# Substitutions in a minibinder against a Pseudomonas GNAT family N-acetyltransferase

Target, the GNAT family N-acetyltransferase: MRYTPMDLSLRPPIASDYAVIAHWLPDAAACLRWAGDRLSFPFLPHELADRLQIADSQSVCLAMGSAPPVAFAQFWTVITGSVHLGRIIVSASVRGQGVGEVLVRQLIRAAIEATGAERLTLRVYSDNLAAIALYRKFGFVTLDAQSNAQVLFMQADAPIAAAKTT

Starting minibinder: DDDDAFNDDDMQDELDKLMKKVLKAMKKRKKKGKKGDDDEEEAVVADVIKSQDGENAPFYFNDLIELVKDPELYAEFRRRR

The two are predicted to dock like this:
């Protein structure tokens, strides 16, 4: 089923969404990269919501209305004043179609609106050049002292990131 | 293409664990006659991070500094736990 990116919007996940998201994770390596130790491959799709629980978090799906989702993400507060973006994933079936940008644009808006944070943070694998470039477009910068060879820590000022979503 | 970020699902727990180690190390330095100031706090945080086995402890450097320097922020962090 094809879609256009401008018809996609964030919504809270429903139970059936997790069966769809589970199909985006085809092997143990994909699970480890996306969910770390919280998710052992193979897993039952109905376990996914509980396995992804993070204190003070919100989960969001990117979809056209009630259609199956094409992307998923979470955000949560670690300390007051900042909001962390994580668990970002786009269905392989729609990659290369601008869905990641739509997701990140709406995710930034949702995270700031829900938390009032003054800054956003995320971590991204250093080999994911496409994601890094996308995050830089929205005002994220790498903090080298908080990064390592495999994972970059990136931060954005919330007003600047919000302005870049319009 | 642009689909994954590093998994950060234990951030609050890891920060809490590291912060407890920082506070213990600061208490130990005070018993040895060292006085806490901004340079001492950063040094303690850096030392605690260096002593960790994993490569992920540096992710928390600025959060640890903020919590060490702001008792109200740390109290709120603990209440949210």
């Amino acid at each position: 089923m094809r879609y256009t990116p401008m018809d996609l919007s964030l919504r809270p996940p429903i139970a059936s969404d997790y069966a769809v998201i589970a199909h985006w994770l085809p092997d143990a390596a994909a699970c480890l990269r996306w969910a770390g130790d919280r998710l052992s491959f193979p897993f039952l799709p109905h376990e996914l919501a509980d396995r992804l629980q993070i204190a003070d978090s919100q989960s969001v799906c990117l979809a056209m209305g009630s259609a199956p989702p094409v992307a998923f993400a979470q955000f949560w507060t670690v300390i007051t004043g900042s909001v962390h973006l994580g668990r970002i994933i786009v269905s392989a079936s729609v990659r290369g179609q601008g869905v990641g940008e739509v997701l990140v644009r709406q995710l930034i808006r949702a995270a700031i609106e829900a938390t009032g944070a003054e800054r956003l943070t995320l971590r991204v694998y250093s080999d994911n050049l496409a994601a890094i470039a996308l995050y830089r477009k929205f005002g994220f910068v790498t903090l080298d002292a908080q990064s390592n060879a495999q994972v970059l820590f990136m931060q954005a000022d919330a007003p600047i990131a919000a302005a870049k979503t319009t | 293409d642009d689909d994954d970020a590093f998994n950060d699902d234990d951030m609050q727990d890891e920060l809490d664990k590291l912060m407890k180690k920082v506070l213990k190390a600061m208490k130990k330095r005070k018993k040895k006659g060292k006085k806490g100031d901004d340079d001492e706090e950063e040094a303690v945080v850096a030392d605690v991070i260096k002593s960790q086995d994993g490569e992920n402890a540096p992710f928390y450097f600025n959060d640890l500094i903020e919590l060490v320097k702001d008792p109200e922020l740390y109290a709120e962090f603990r209440r949210r736990r």

Every structure and binding outcome here came from computation rather than experiment.

## Step 1: D4W+D8H+N62Q

Binder loop residue D4 formed a salt bridge with target R33 and a backbone hydrogen bond to N128. D8, in helix 1, engaged target R123 and H84, while N62, in helix 3, hydrogen-bonded to target Q146.

Relative to the parent (the best design so far), these substitutions made a much poorer predicted binder. It could not be docked reliably. Removing acids that paired with arginines was a plausible cause.

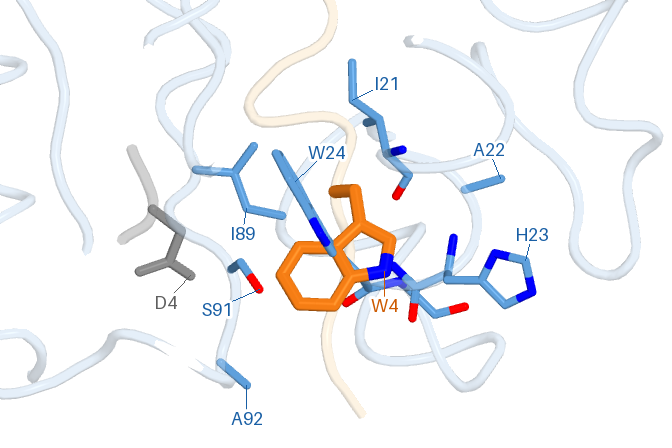
D4W near target W24, L25 and I89, with the old side chain gray, the new one orange and target residues blue. Throughout, dashed lines are the polar contacts of just the one model drawn; the discussion ignores those that don't recur across predictions.

## Step 2: Q12F+F61I+E76H

Binder Q12 (helix 1) hydrogen-bonded to the backbone of target A55 and T77. F61 (helix 3) grazed target Q146, and E76 (helix 4) hydrogen-bonded to target T80.

Predicted binding afterward was far weaker, with no trustworthy placement. Phenylalanine cannot make glutamine's side-chain hydrogen bonds, which may have contributed.

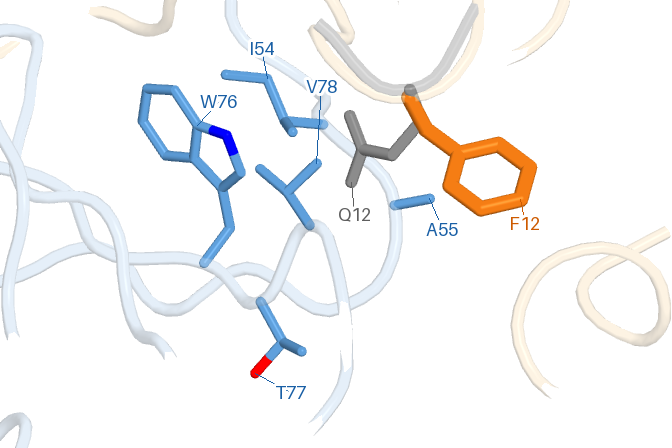
Q12F near target A55, W76 and T77.

## Step 3: D2E+N7L+R80L

In the binder's opening loop, D2 brushed target V90 and N128, while N7 lay against target A35 and hydrogen-bonded to R87. R80 (helix 4) formed a salt bridge with target D56.

This set was expected to weaken the complex greatly, and its geometry was uncertain. The leucines could have kept neither polar interaction.

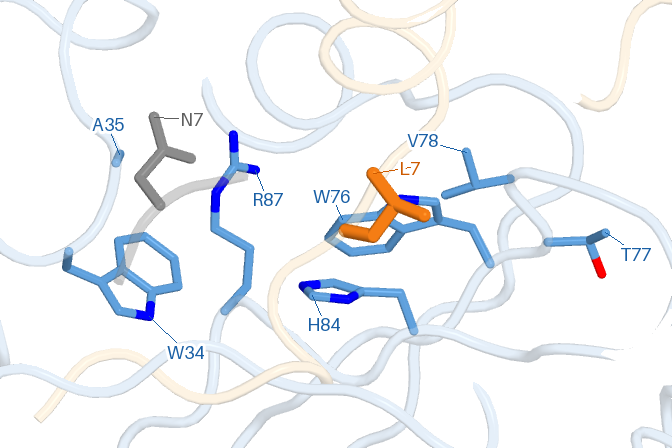
N7L near target A35 and R87.

## Step 4: M11L+E55R+R80K

Binder M11 (helix 1) nestled among target W76, V78, H84 and R123. Loop residue E55 made a backbone hydrogen bond to target N148, and R80 paired with target D56.

Against the parent, the variant was a far poorer binder in the model and found no dependable position. Branched leucine may have fitted worse than flexible methionine, though the charge reversal at 55 and the shorter lysine were also suspects.

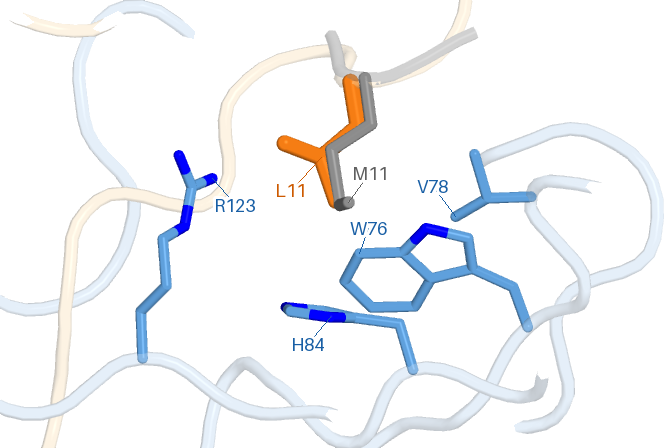
M11L among target W76, V78, H84 and R123.

## Step 5: D9E+E55N+L73S

Binder D9 (helix 1) lightly touched target A35 and R38, E55 bonded to target N148, and L73 (helix 4) skimmed target I79 and T80.

Computed binding was much weaker, with no credible docking. These modest contacts did not explain so large a loss.

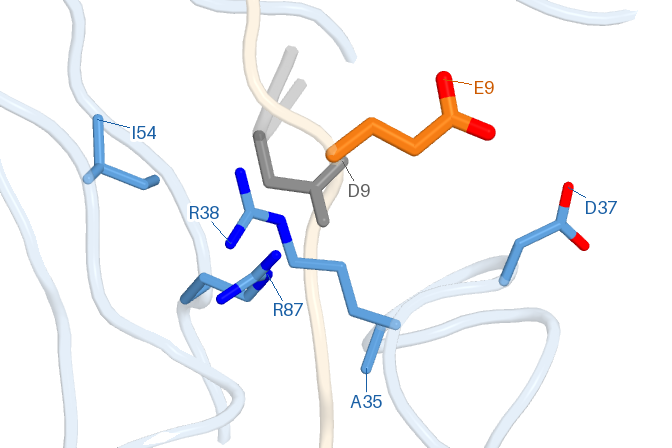
D9E near target A35, R38 and R87.

## Step 6: Q12M+E66H+L73S

Binder Q12 bonded to the target backbone. E66 (helix 3) formed a salt bridge with target R119 and leaned on I79, which L73 also grazed.

The trio was expected to weaken the complex severely, and no clear binding mode emerged. Losing polar partners at 12 and 66 may have mattered.

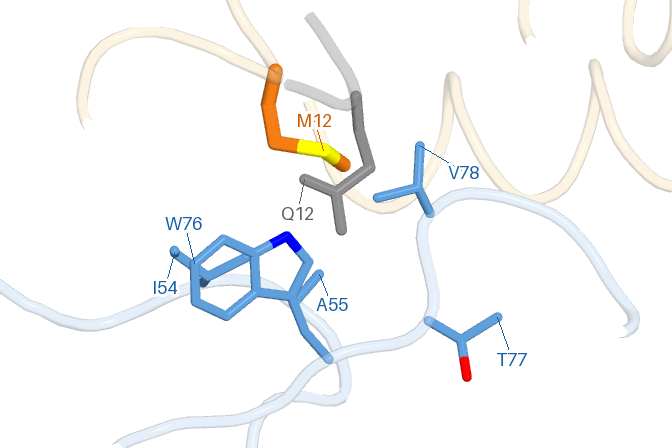
Q12M near target A55, T77 and V78.

## Step 7: F61L

Binder F61 made only glancing contact with target Q146.

Relative to the parent, still the starting design, F61L made a better predicted binder and was carried forward. L61 settled against target Q146, although binder E76 loosened against T80. The smaller aliphatic side chain probably fitted this target loop better than a rigid ring.

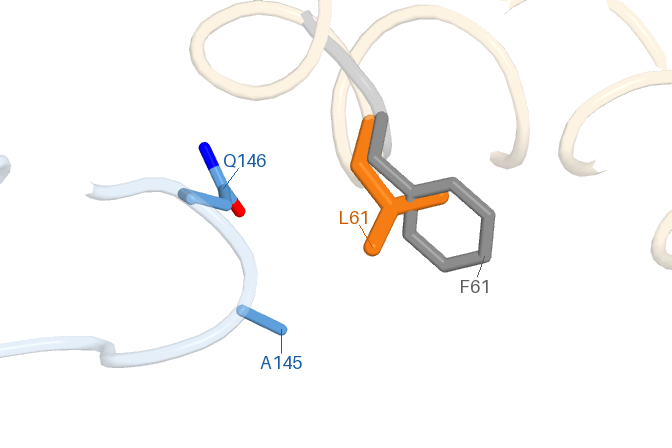
F61L beside target A145 and Q146.

## Step 8: M11I+N56R+F59Y

Binder M11 occupied the target's W76 patch. In helix 3, N56 brushed target N148, while F59 rested on target R123, N148 and V151 and made a backbone hydrogen bond to Q146.

Predicted binding was far weaker, with no reliable placement. The central packing may have had little room for a beta-branched isoleucine or an added hydroxyl, but neither was tested alone.

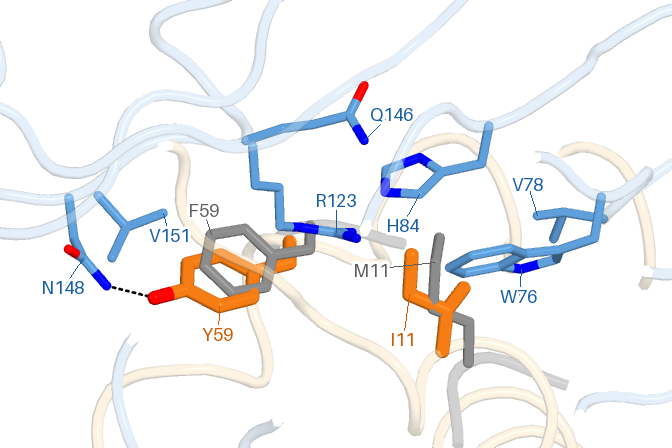
F59Y and M11I with target W76, H84, R123 and V151.

## Step 9: A5P+N7D+P58V

Binder loop residue A5 shared a backbone hydrogen bond with target I88. N7 now only skimmed target R33, W34, A35 and R87, and P58 (helix 3) sat against target Q146.

These substitutions were expected to strengthen the complex, and the variant became the parent. V58 reached target S147 as well as Q146, while P5 and D7 held no lasting contact. Binder E76 regained its packing with T80, and F6 left R123. Valine may have improved the fit or steadied the helix, though its share was not isolated.

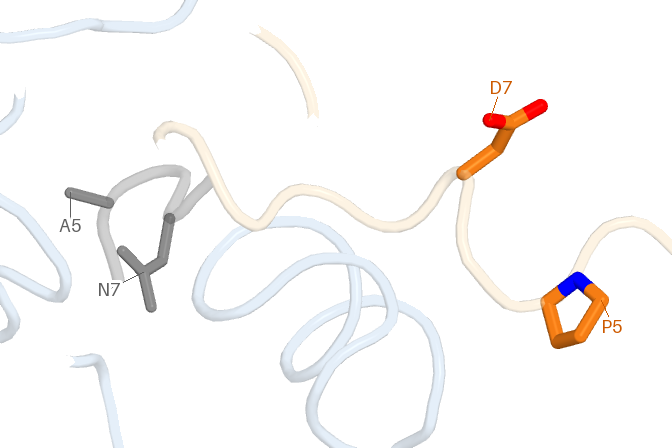
N7D and A5P, with no target residue close enough to draw.

## Step 10: D9E

Binder D9 now lay against target R38.

Compared with the parent, D9E made a much poorer predicted binder. E9 kept no stable target contact, and binder F77 lost touch with target I79. Since the charge was unchanged, side-chain length probably mattered, which could also account for step 5.

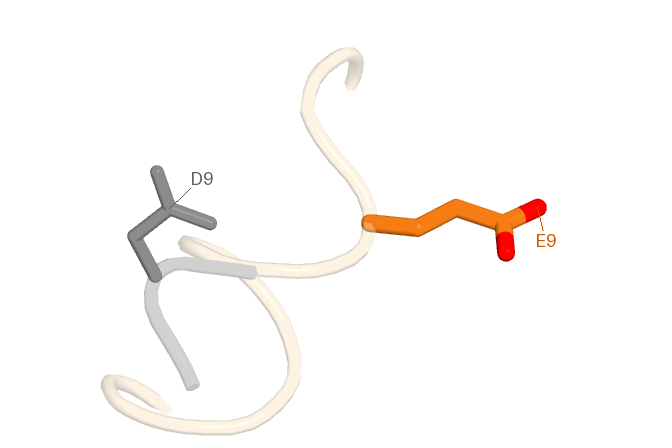
D9E, with no target residue near enough to show.

## Step 11: E76Y

Binder E76 rested against target T80 and hydrogen-bonded to it.

Modelled binding after E76Y was far weaker, and the binder's position became uncertain. A bulky, uncharged ring apparently could not replace the carboxylate, consistent with the histidine in step 2.

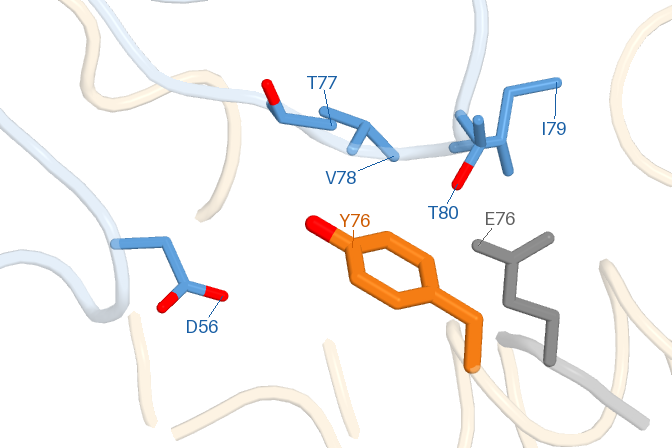
E76Y near target I79 and T80.

## Step 12: L73Y

Binder L73 made slight contact with target I79 and T80.

L73Y was expected to weaken the complex sharply, leaving no convincing arrangement. So slight a contact did not explain this; tyrosine may have crowded the target loop or disturbed the binder's own helices.

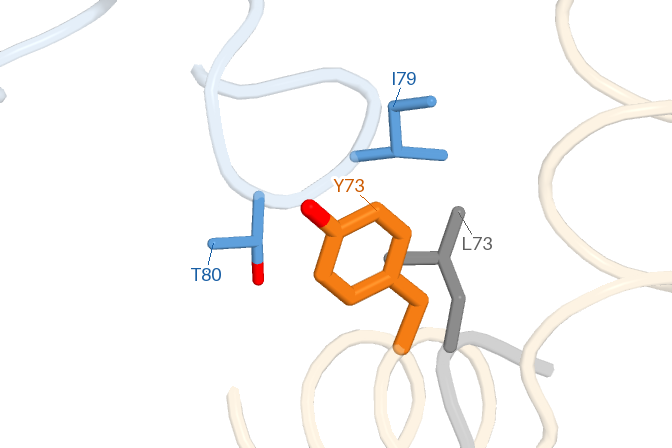
L73Y beside target I79 and T80.

## Step 13: D10Q+V58P+L61F

Binder D10 (helix 1) formed a salt bridge with target R38. V58 contacted target Q146 and S147, and L61 contacted target A145 and Q146.

Relative to the parent, this made a far poorer predicted binder, without a dependable docking. It removed a charge pair and restored the original residues at 58 and 61, so the loss fitted steps 7 and 9 without singling out a cause.

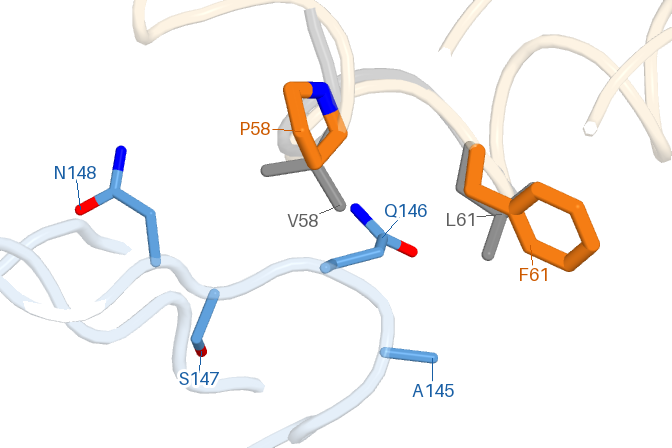
V58P and L61F near target A145, Q146 and S147.

## Step 14: D10S+E55N+F59L

Binder D10 paired with target R38, E55 held target N148, and F59 covered target R123, N148 and V151.

Computed binding was much weaker, with the placement unresolved. Serine could not keep the salt bridge, and leucine offered less surface than phenylalanine; either may have hurt.

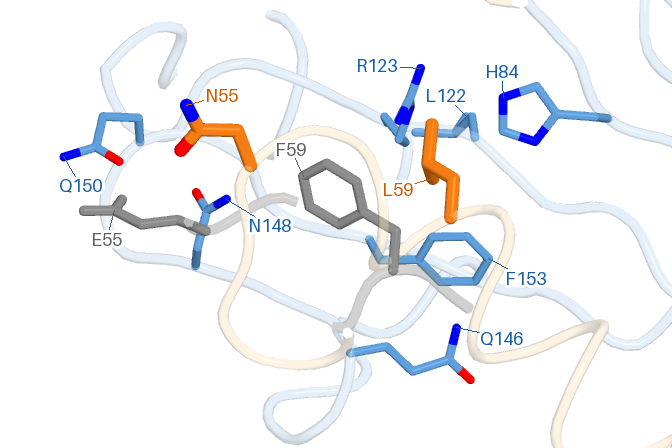
F59L and E55N near target R123, Q146 and N148.

## Step 15: D4K+E40D+E76D

By now binder D4 had no persistent target contact, nor did E40 (helix 2). E76 still leaned on and bonded to target T80.

The combination was expected to strengthen the complex and was carried forward. K4 and D40 stayed unengaged, while D76 kept the hydrogen bond without the packing. Elsewhere, binder D8 met target W76, D9 met target I54, and Y60 hydrogen-bonded to target R123. The benefit may have been indirect, and no single substitution could be credited.

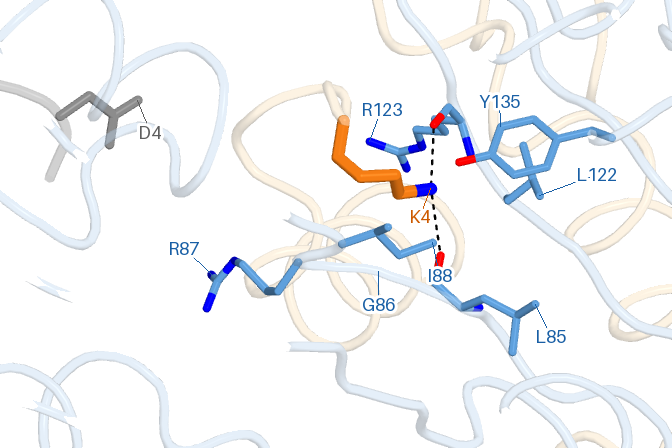
D4K near target G86, R87 and I88.

## Step 16: F6P+D63G+K69L

Binder loop residue F6 lay on target Y125. In helix 3, D63 touched target I79, while K69 had no regular partner.

Against the parent, this was a far poorer predicted binder, and it shifted on the target. P6 met target R123 and V151, G63 only grazed target I79 and T80, and L69 stayed unengaged. Binder L15 gained target I79, and E55 gained A145 and Q146. However, M11 lost target W76 and R123, and Q12 lost its bond to A55. The new contacts apparently could not compensate for dislodging helix 1.

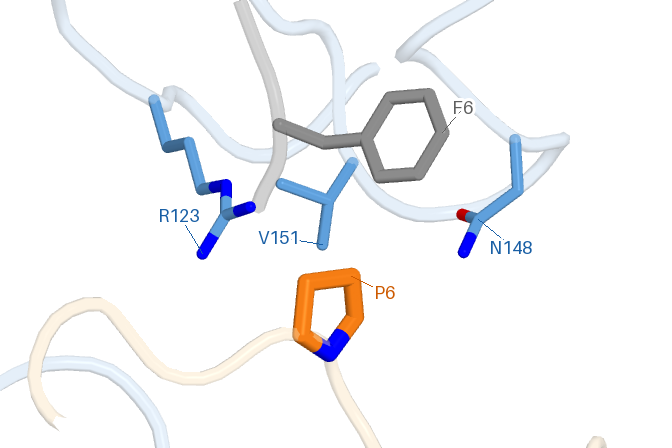
F6P near target R123, N148 and V151.

## Step 17: E55D

Binder E55 lay against target N148 and bonded to it through the backbone.

Predicted binding after E55D was about the same, so the parent stayed. D55 kept both contacts and added a hydrogen bond to N148 without evident benefit, suggesting that either acid served.

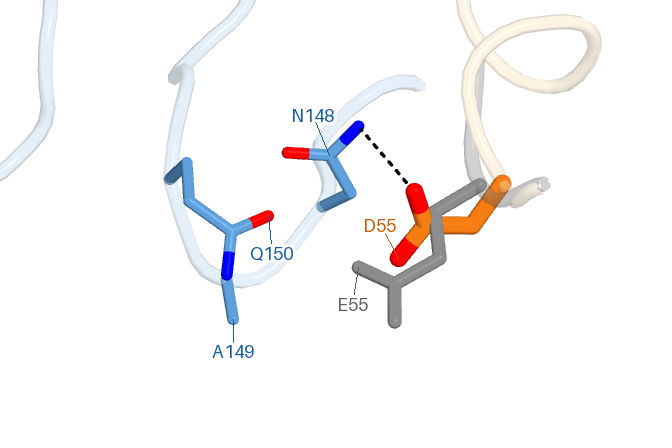
E55D near target N148, A149 and Q150.

## What the predictions favored for this target

The best design came from step 15 and carried D4K+A5P+N7D+E40D+P58V+F61L+E76D. Its interface was modelled with confidence, and its predicted binding far exceeded that of the start.

Final sequence: DDDKPFDDDDMQDELDKLMKKVLKAMKKRKKKGKKGDDDDEEAVVADVIKSQDGENAVFYLNDLIELVKDPELYADFRRRR

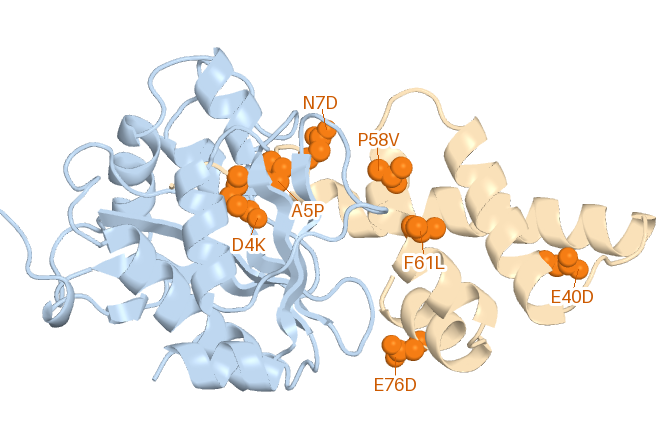
The final complex, with the target pale blue, the binder pale orange and the changed side chains as orange spheres.

The predictions favored hydrophobic anchors around target R123: flexible binder M11 against W76, V78 and H84, and aromatic F59 against V151 and N148, with F6 on Y125. Along the target's A145 to N148 loop, they favored aliphatic L61 and V58, hydrogen-bonding N56 and N62, and either acid at 55. Binder D63 and L67 covered target I79.

Complementary charges surrounded these anchors. Binder D8 paired with target R123, D9 with R38 and R87, E66 with R119, and R80 with D56. Binder Q12 bonded to the target backbone, Y60 to R123, and a small acid at 76 to T80.

The clearest things to avoid, each predicted to hurt on its own, were glutamate at binder position 9, tyrosine at 73 or 76, and phenylalanine in place of L61. Replacing M11, Q12, F59, R80 or the arginine-paired D8, D10 and E66 also accompanied large predicted losses, but only in combinations, so those preferences were less certain.